Scientist: What surface of the target does this nanobody cover?

Colleague: A patch of helices, strands and loops on the bacterial response regulator TmoT, mixing nonpolar and charged side chains. All structures and binding outcomes here are computed predictions, not measurements.

Scientist: The target sequence is: MSPMEKRIAVVDDDEAVRESLCALLSSVGYDAKVFASAVDFLDSHESARTHCLIVDLRMPDMTGLELVDRLASQGTKISVILISGNYDDAARSHAKQAGIVALLEKPFSDDVLLDSIRQALC

The starting nanobody is: QVQLVESGGGSVQAGGSLRLSCAASGQSLSSLSVGWFRQAPGKEREGVAALQRNGSYAYYADSVKGRFTVSLDNAKNTVYLQMNSLKPEDTALYYCAADGILYYGSIREEDYDYWGQGTQVTVSA

In silico complex, binder last:
């Protein structure tokens, strides 16, 4: 695997977010894959090839934290960045226990996201 | 359930070096995120440096980047802050904190659950 070709998965039910993040990540050289739901990501079997997962906290059917818990129960080790419009104390505590790398609140700048990804890929 | 004890503070001339230690008991630091914060007289406490779980990533504030290094010794359950090229503006009470998370690529004191009592660092001109 080339050090310049890191696979970043984006899981968010908002099409505008998926399109915006895919364009940004591709523009800086990442191999970006986008998914409209946590179930779509799980069904894709892309988790073993994913170096960093960017996942929205609040989605229909399976939340971002539920996805992370599911991946952990399967023995999957992916660095995770959680994004949301807001976080309450329970979500922050859950994220810390799950070993999530970073929390970002929407809206966030391109630079903040890219820095967080570099942190996650270390 | 985690107790943190800082040590290694003291007085040093500008340009000098110090190494702070944060020894933990009750839980392994390799399973937690650990951060260093500081509070200068009359100022708010600010994040300085942090390690993610297992030391996989290190955050540094812009004011200390290139001069400070954070590291983990798993065998001693101790996190270190190596401070080089010290400046008078680095004078502060330094705190170790554990069980936090990055927020916007930085660290905030409200995101950390466990805190030490602090160790004083004084840098004279």
């Amino acid at each position: 695997m080339s050090p310049m070709e890191k696979r970043i998965a984006v899981v968010d039910d908002d099409e505008a977010v998926r399109e915006s993040l895919c364009a940004l990540l591709s523009s800086v050289g990442y191999d970006a894959k986008v998914f409209a739901s946590a179930v779509d990501f799980l069904d894709s079997h892309e988790s073993a090839r994913t170096h960093c997962l960017i996942v929205d906290l609040r989605m229909p059917d399976m939340t971002g934290l539920e996805l992370v818990d599911r991946l952990a129960s399967q023995g999957t080790k992916i660095s995770v960045i959680l994004i949301s419009g807001n976080y309450d104390d329970a979500a922050r505590s859950h994220a810390k226990q799950a070993g999530i790398v970073a929390l970002l609140e929407k809206p966030f700048s391109d630079d903040v996201l890219l820095d967080s990804i570099r942190q996650a890929l270390c | 359930q985690v107790q943190l004890v800082e040590s290694g503070g003291g007085s040093v001339q500008a340009g000098g070096s110090l190494r702070l230690s944060c020894a933990a008991s009750g839980q392994s630091l390799s399973s937690l995120s650990v951060g260093w914060f500081r509070q200068a007289p009359g100022k708010e406490r600010e994040g300085v440096a942090a390690l993610q779980r297992n030391g996989s990533y290190a955050y540094y504030a812009d004011s200390v980047k290139g001069r400070f290094t954070v590291s983990l010794d798993n065998a001693k359950n101790t996190v270190y802050l190596q401070m080089n090229s010290l400046k008078p503006e680095d004078t502060a009470l330094y705190y170790c904190a554990a069980d936090g998370i990055l927020y916007y690529g930085s660290i905030r004191e409200e995101d950390y659950d466990y805190w030490g009592q602090g160790t004083q660092v004084t840098v004279s001109a």

Numbering runs sequentially along each chain, without an antibody scheme, and the best design so far is the incumbent. True or false: a variant with S56L in CDR2 and Y104K in CDR3 binds about as well as the start?

Colleague: False; it is predicted to bind worse, so the start stays. Binder S56 only grazes target C122, but binder Y104 hydrogen-bonds to the target's strand backbone and rests against its L104, E105 and V112. The variant cannot be placed reliably. Lysine may be a poor substitute for that ring, though neither change is isolated.

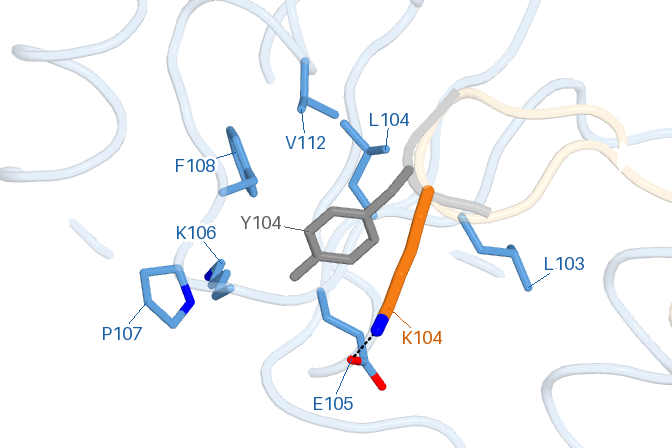
Y104K near target L103, L104, E105 and V112, with the old side chain gray, the new one orange and target residues blue. In every panel, a dashed line is a polar contact in that particular model; the discussion ignores those that don't recur across predictions.

Scientist: Does S56V with L102N, in CDR3, weaken or strengthen binding?

Colleague: It strengthens predicted binding, and both changes carry forward. Binder N102 keeps the backbone bond to target L103 and adds one to V101, while binder V56 merely brushes the target helix around Q119. The pose shifts, and binder R53 and N54 replace Y57 in bonding to target Q119. That rearrangement may matter more than either side chain.

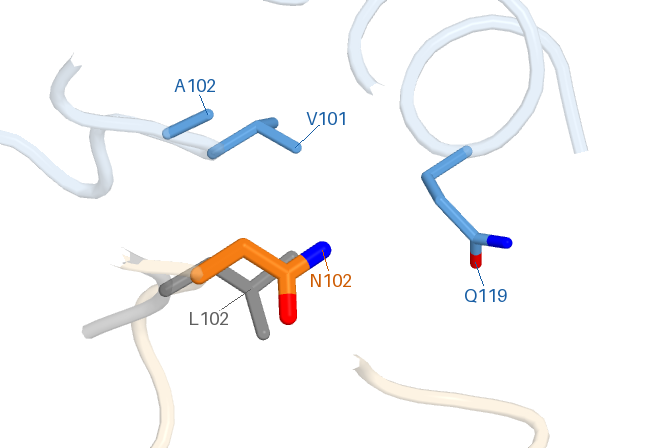
L102N beside target V101, A102 and Q119.

Scientist: Is N102L with D111Y, both in CDR3, an upgrade or a downgrade?

Colleague: A predicted upgrade, and the new incumbent. Binder L102 keeps both backbone bonds and also reaches target Q119. Binder Y111 still lies against target R92, trading the salt bridge there for a hydrogen bond to target E105. Either change could be responsible.

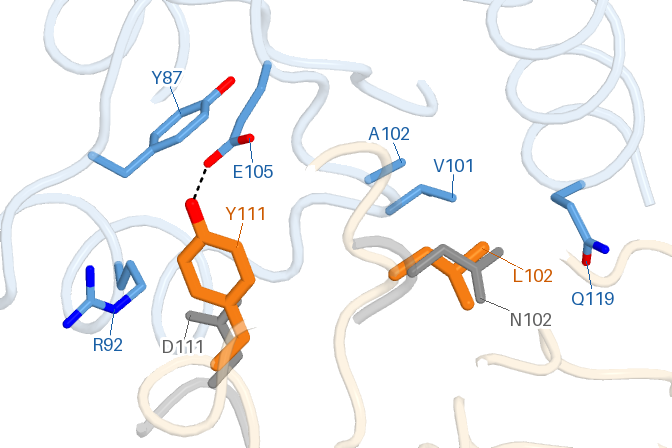
N102L and D111Y with target R92, A102, E105 and Q119.

Scientist: Adding V56S and the CDR3 change G100Y leaves binding about equal. True or false?

Colleague: False; modelled binding improves, and both are kept. Binder S56 hydrogen-bonds to target D115 and Q119, where valine had no lasting contact; a small hydroxyl plausibly suits those polar neighbours. Neither glycine nor tyrosine at binder position 100 touches the target consistently, so any contribution there is presumably indirect.

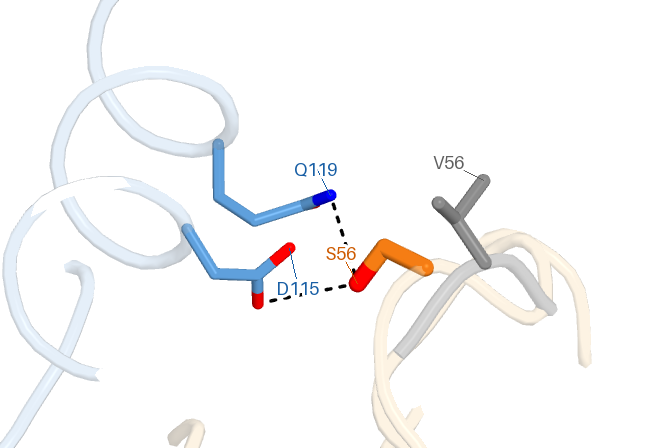
V56S beside target D115 and Q119.

Scientist: Does L102F weaken or strengthen binding?

Colleague: It greatly weakens predicted binding, so leucine stays. Phenylalanine retains the backbone bonds and the contact with target Q119 but loses target A102, and binder Y111 loses its bond to target E105. The rigid ring may be too bulky to settle against the strand.

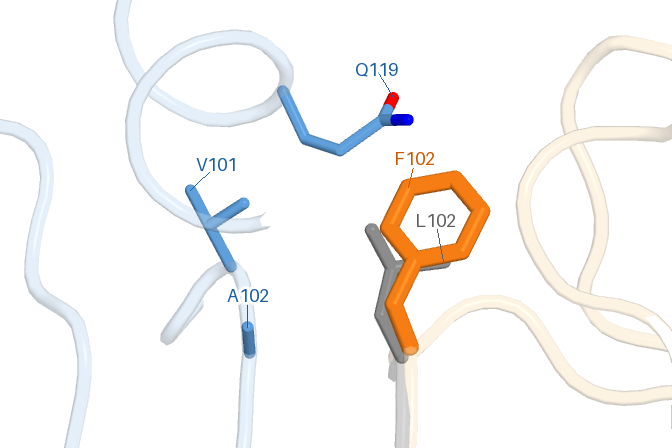
L102F with target V101, A102 and Q119.

Scientist: S56D with Y104V: upgrade or downgrade?

Colleague: A large predicted downgrade, and both are dropped. In the incumbent, binder S56 and Y104 both bond to target D115, and the ring also covers target L104, V112 and S116. The variant has no dependable modelled placement. Aspartate might repel target D115, and valine might be too short to replace the ring.

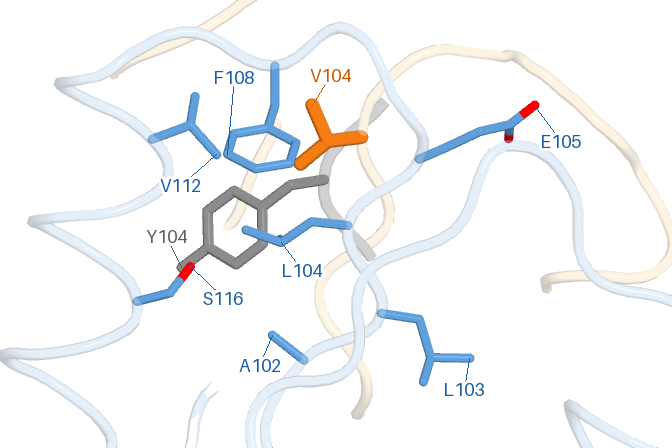
Y104V near target L104, V112 and S116.

Scientist: True or false: the CDR3 pair D99E and I101F binds about as well as the incumbent?

Colleague: True, by prediction, and the incumbent stays. Either acid at binder position 99 forms a salt bridge with target K96. Binder F101 keeps isoleucine's contacts with target A95, K96 and L103 and adds I100. Losses elsewhere, including binder L102's backbone bond to target V101, may offset that addition.

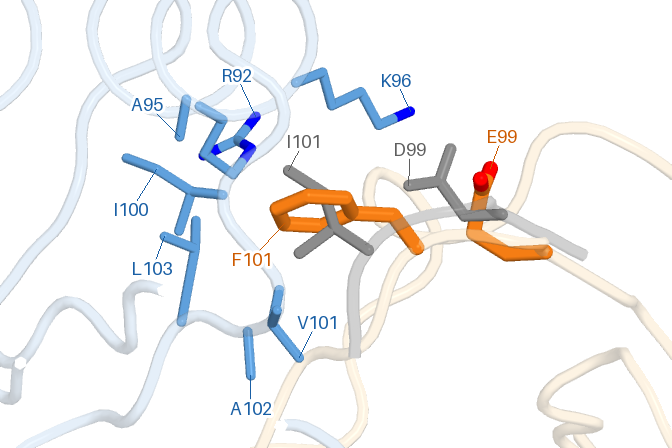
I101F and D99E with target A95, K96, I100 and L103.

Scientist: Does Y111D alone weaken or strengthen binding?

Colleague: It strengthens computed binding and is kept. Tyrosine's bond to target E105 goes, but aspartate makes a salt bridge with target R92, a hydrogen bond to Y87 and a backbone bond to K96. Binder Y103 also gains a bond to target K96. An acid seems to suit this basic patch, so the earlier gain with D111Y may reflect its partner change or different surroundings.

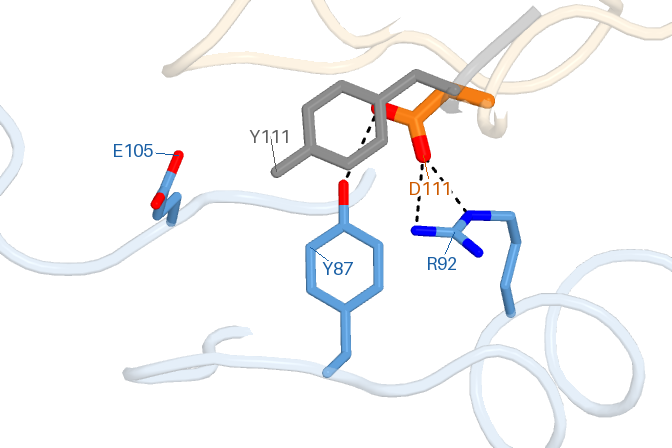
Y111D beside target Y87, R92 and E105.

Scientist: Is L102N by itself an upgrade or a downgrade?

Colleague: Neither; it is a predicted sideways move, and leucine remains. Asparagine preserves the backbone bonds and the contact with target A102, although both it and binder R53 lose touch with target Q119. Backbone pairing and a modest size seem more important here than a nonpolar side chain.

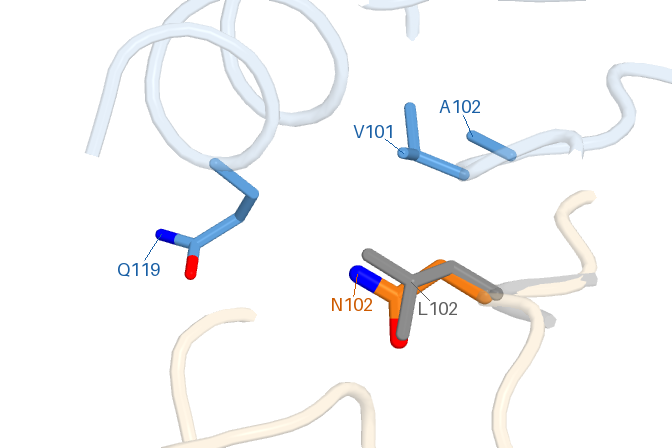
L102N with target V101, A102 and Q119.

Scientist: Then L102N with Y112F, also in CDR3, roughly matches the incumbent. True or false?

Colleague: False; it is predicted to bind far worse and is discarded. Binder N102 makes the same contacts as it does alone, which points to Y112F or the combination. Neither ring at binder position 112 holds a target contact. Binder S56 loses its bond to target Q119, but the contacts hardly explain so large a drop.

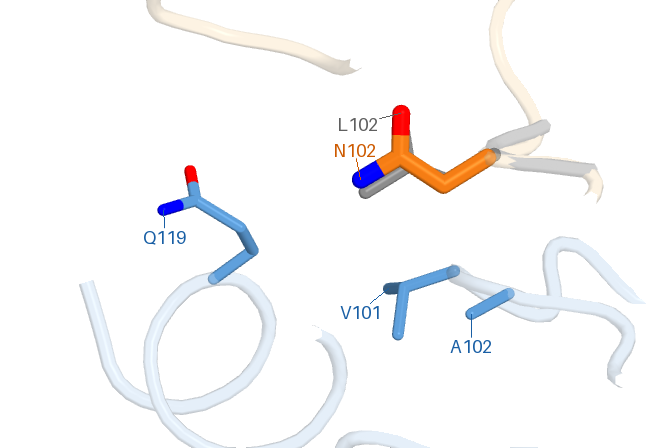
L102N near target V101, A102 and Q119.

Scientist: Does Y103L, in CDR3, weaken or strengthen binding?

Colleague: It sharply weakens modelled binding, so tyrosine stays. Binder Y103 bonds to target K96 and leans on target L103, while leucine sustains neither contact. Neighbouring binder Y104 also loses its backbone bond to target E105. Leucine probably lacks the reach and polar tip this spot calls for.

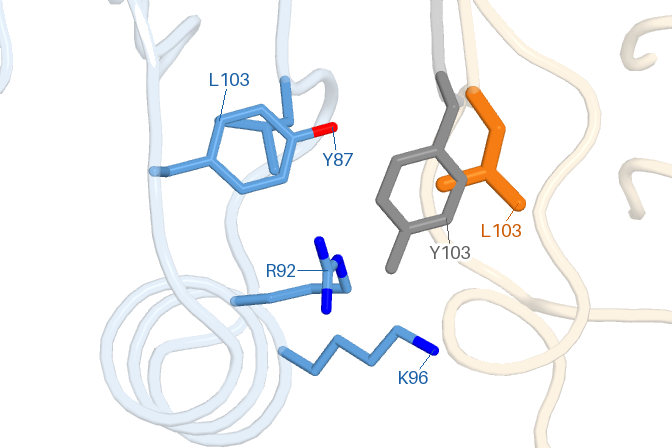
Y103L with target Y87, R92, K96 and L103.

Scientist: And G105E, further along CDR3: upgrade or downgrade?

Colleague: An upgrade in the predictions, and it carries forward. Glycine only skims the target's E105, whereas the new glutamate lies against target V112. Nearby, binder I101 gains target L103, and binder Y104 gains a bond to target S116's backbone while losing one to target L103. With no salt bridge appearing for the glutamate, the benefit may come from its carbon chain and the loop's adjustment.

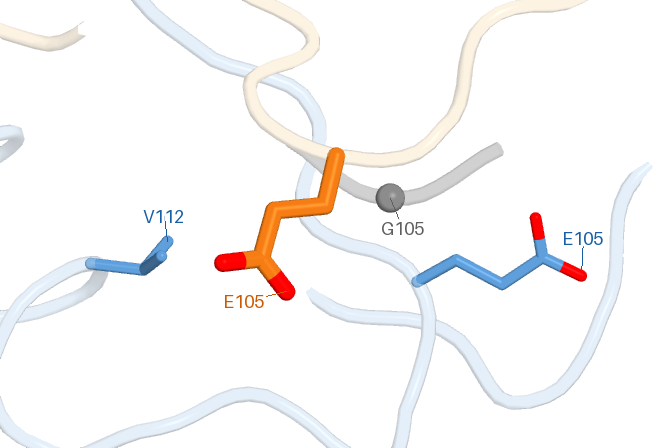
G105E beside target E105 and V112.

Scientist: True or false: the Y103F variant and the incumbent bind about equally?

Colleague: False; the variant is predicted to bind far worse and is dropped. The ring still meets target L103, but the bond to target K96 disappears, and binder D111 no longer lies against target Y87. Since only a hydroxyl is removed, its hydrogen bond probably matters, as Y103L also suggests.

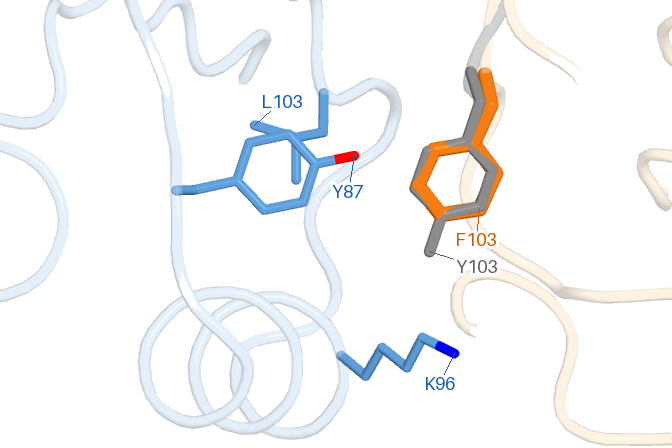
Y103F with target Y87, K96 and L103.

Scientist: Do binder changes E105R and D111Y together weaken or strengthen binding?

Colleague: They greatly weaken predicted binding, and the incumbent stands. Binder R105 only grazes target V112, where glutamate rests in the incumbent. Binder Y111 bonds to target E105 but gives up the salt bridge with target R92 and the contacts with Y87. That agrees with the isolated Y111D result, though arginine may share the blame.

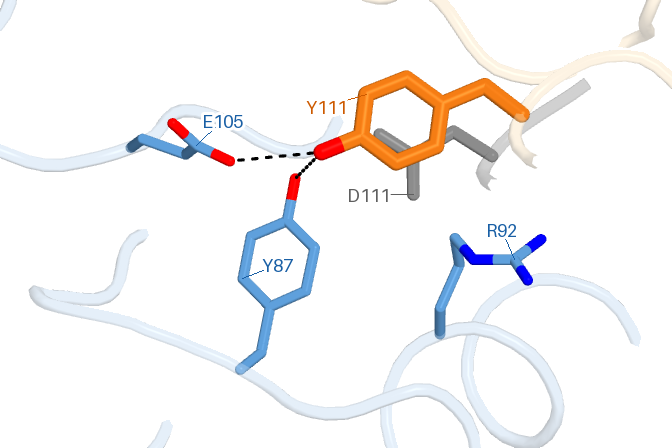
D111Y beside target Y87, R92 and E105.

Scientist: Is N54D, in CDR2, with I101V an upgrade or a downgrade?

Colleague: A large predicted downgrade; neither is kept. Binder position 54 just brushes target Q119 either way. Binder V101 retains target K96 and A102 but loses A95, I100 and L103. The shorter side chain is the likelier cause, though it is not isolated.

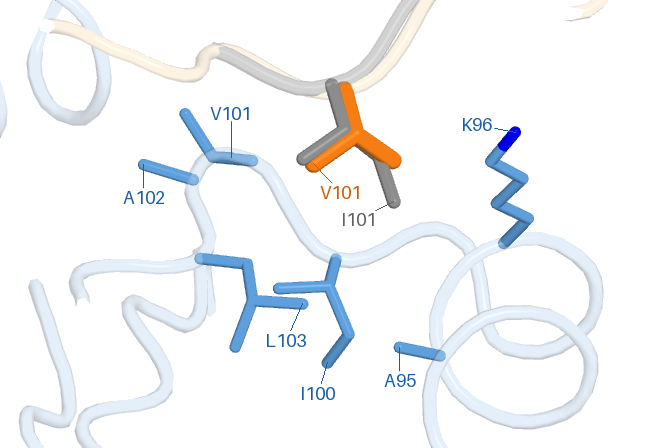
I101V with target A95, K96, I100, A102 and L103.

Scientist: A variant with binder changes D99G and E105L roughly matches the incumbent. True or false?

Colleague: False; modelled binding is far worse, and both are dropped. Glycine forfeits the salt bridge to target K96, and leucine sits against target Y87 and L103 instead of V112. Binder Y103 also loses its bond to target K96. Either change might unsettle the loop.

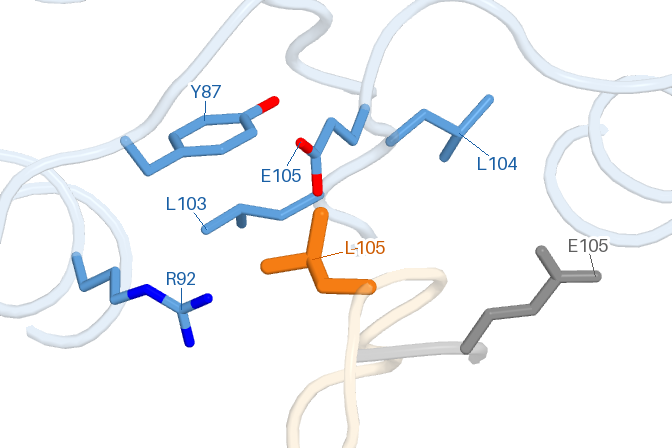
E105L near target Y87 and L103, with the old binder laid onto the new pose.

Scientist: Which design is best overall?

Colleague: The incumbent carrying G100Y and G105E: QVQLVESGGGSVQAGGSLRLSCAASGQSLSSLSVGWFRQAPGKEREGVAALQRNGSYAYYADSVKGRFTVSLDNAKNTVYLQMNSLKPEDTALYYCAADYILYYESIREEDYDYWGQGTQVTVSA

It is predicted to bind far better than the start, with a confidently modelled interface. The other accepted changes all revert, so the gains before G105E amount to G100Y alone, which its own contacts do not explain.

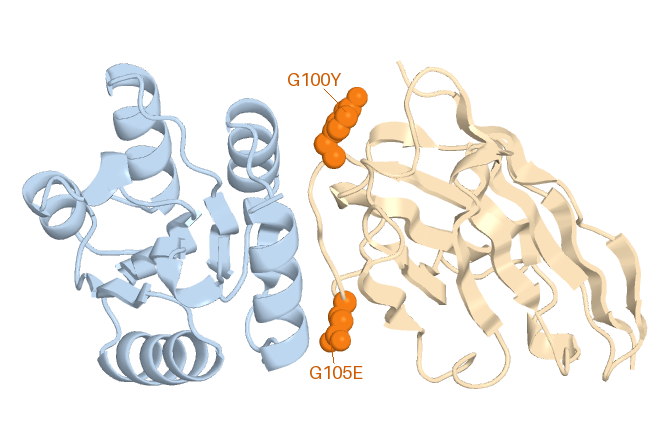
The final complex, with the target pale blue, the binder pale orange and the side chains changed by G100Y and G105E as orange spheres.

Scientist: So what does this target want from a binder?

Colleague: The predictions favor a CDR3 whose backbone pairs with target V101 and L103, with leucine or asparagine at binder position 102 and a sizeable nonpolar residue at 101. They favor binder tyrosines at 103, bonding to target K96, and at 104, covering target L104 and V112. Binder acids at 99, 111 and 113 meet target K96 and R92, binder E105 rests on target V112, and binder R53 and S56 bond to target Q119 and D115. The predictions also favor keeping binder Y100 and Y112, despite their lack of steady contacts. In the binder, they argue against phenylalanine at 102 or losing the hydroxyl at 103 and, less certainly because the changes come paired, against shrinking 101, replacing Y104 or removing the acid at 99.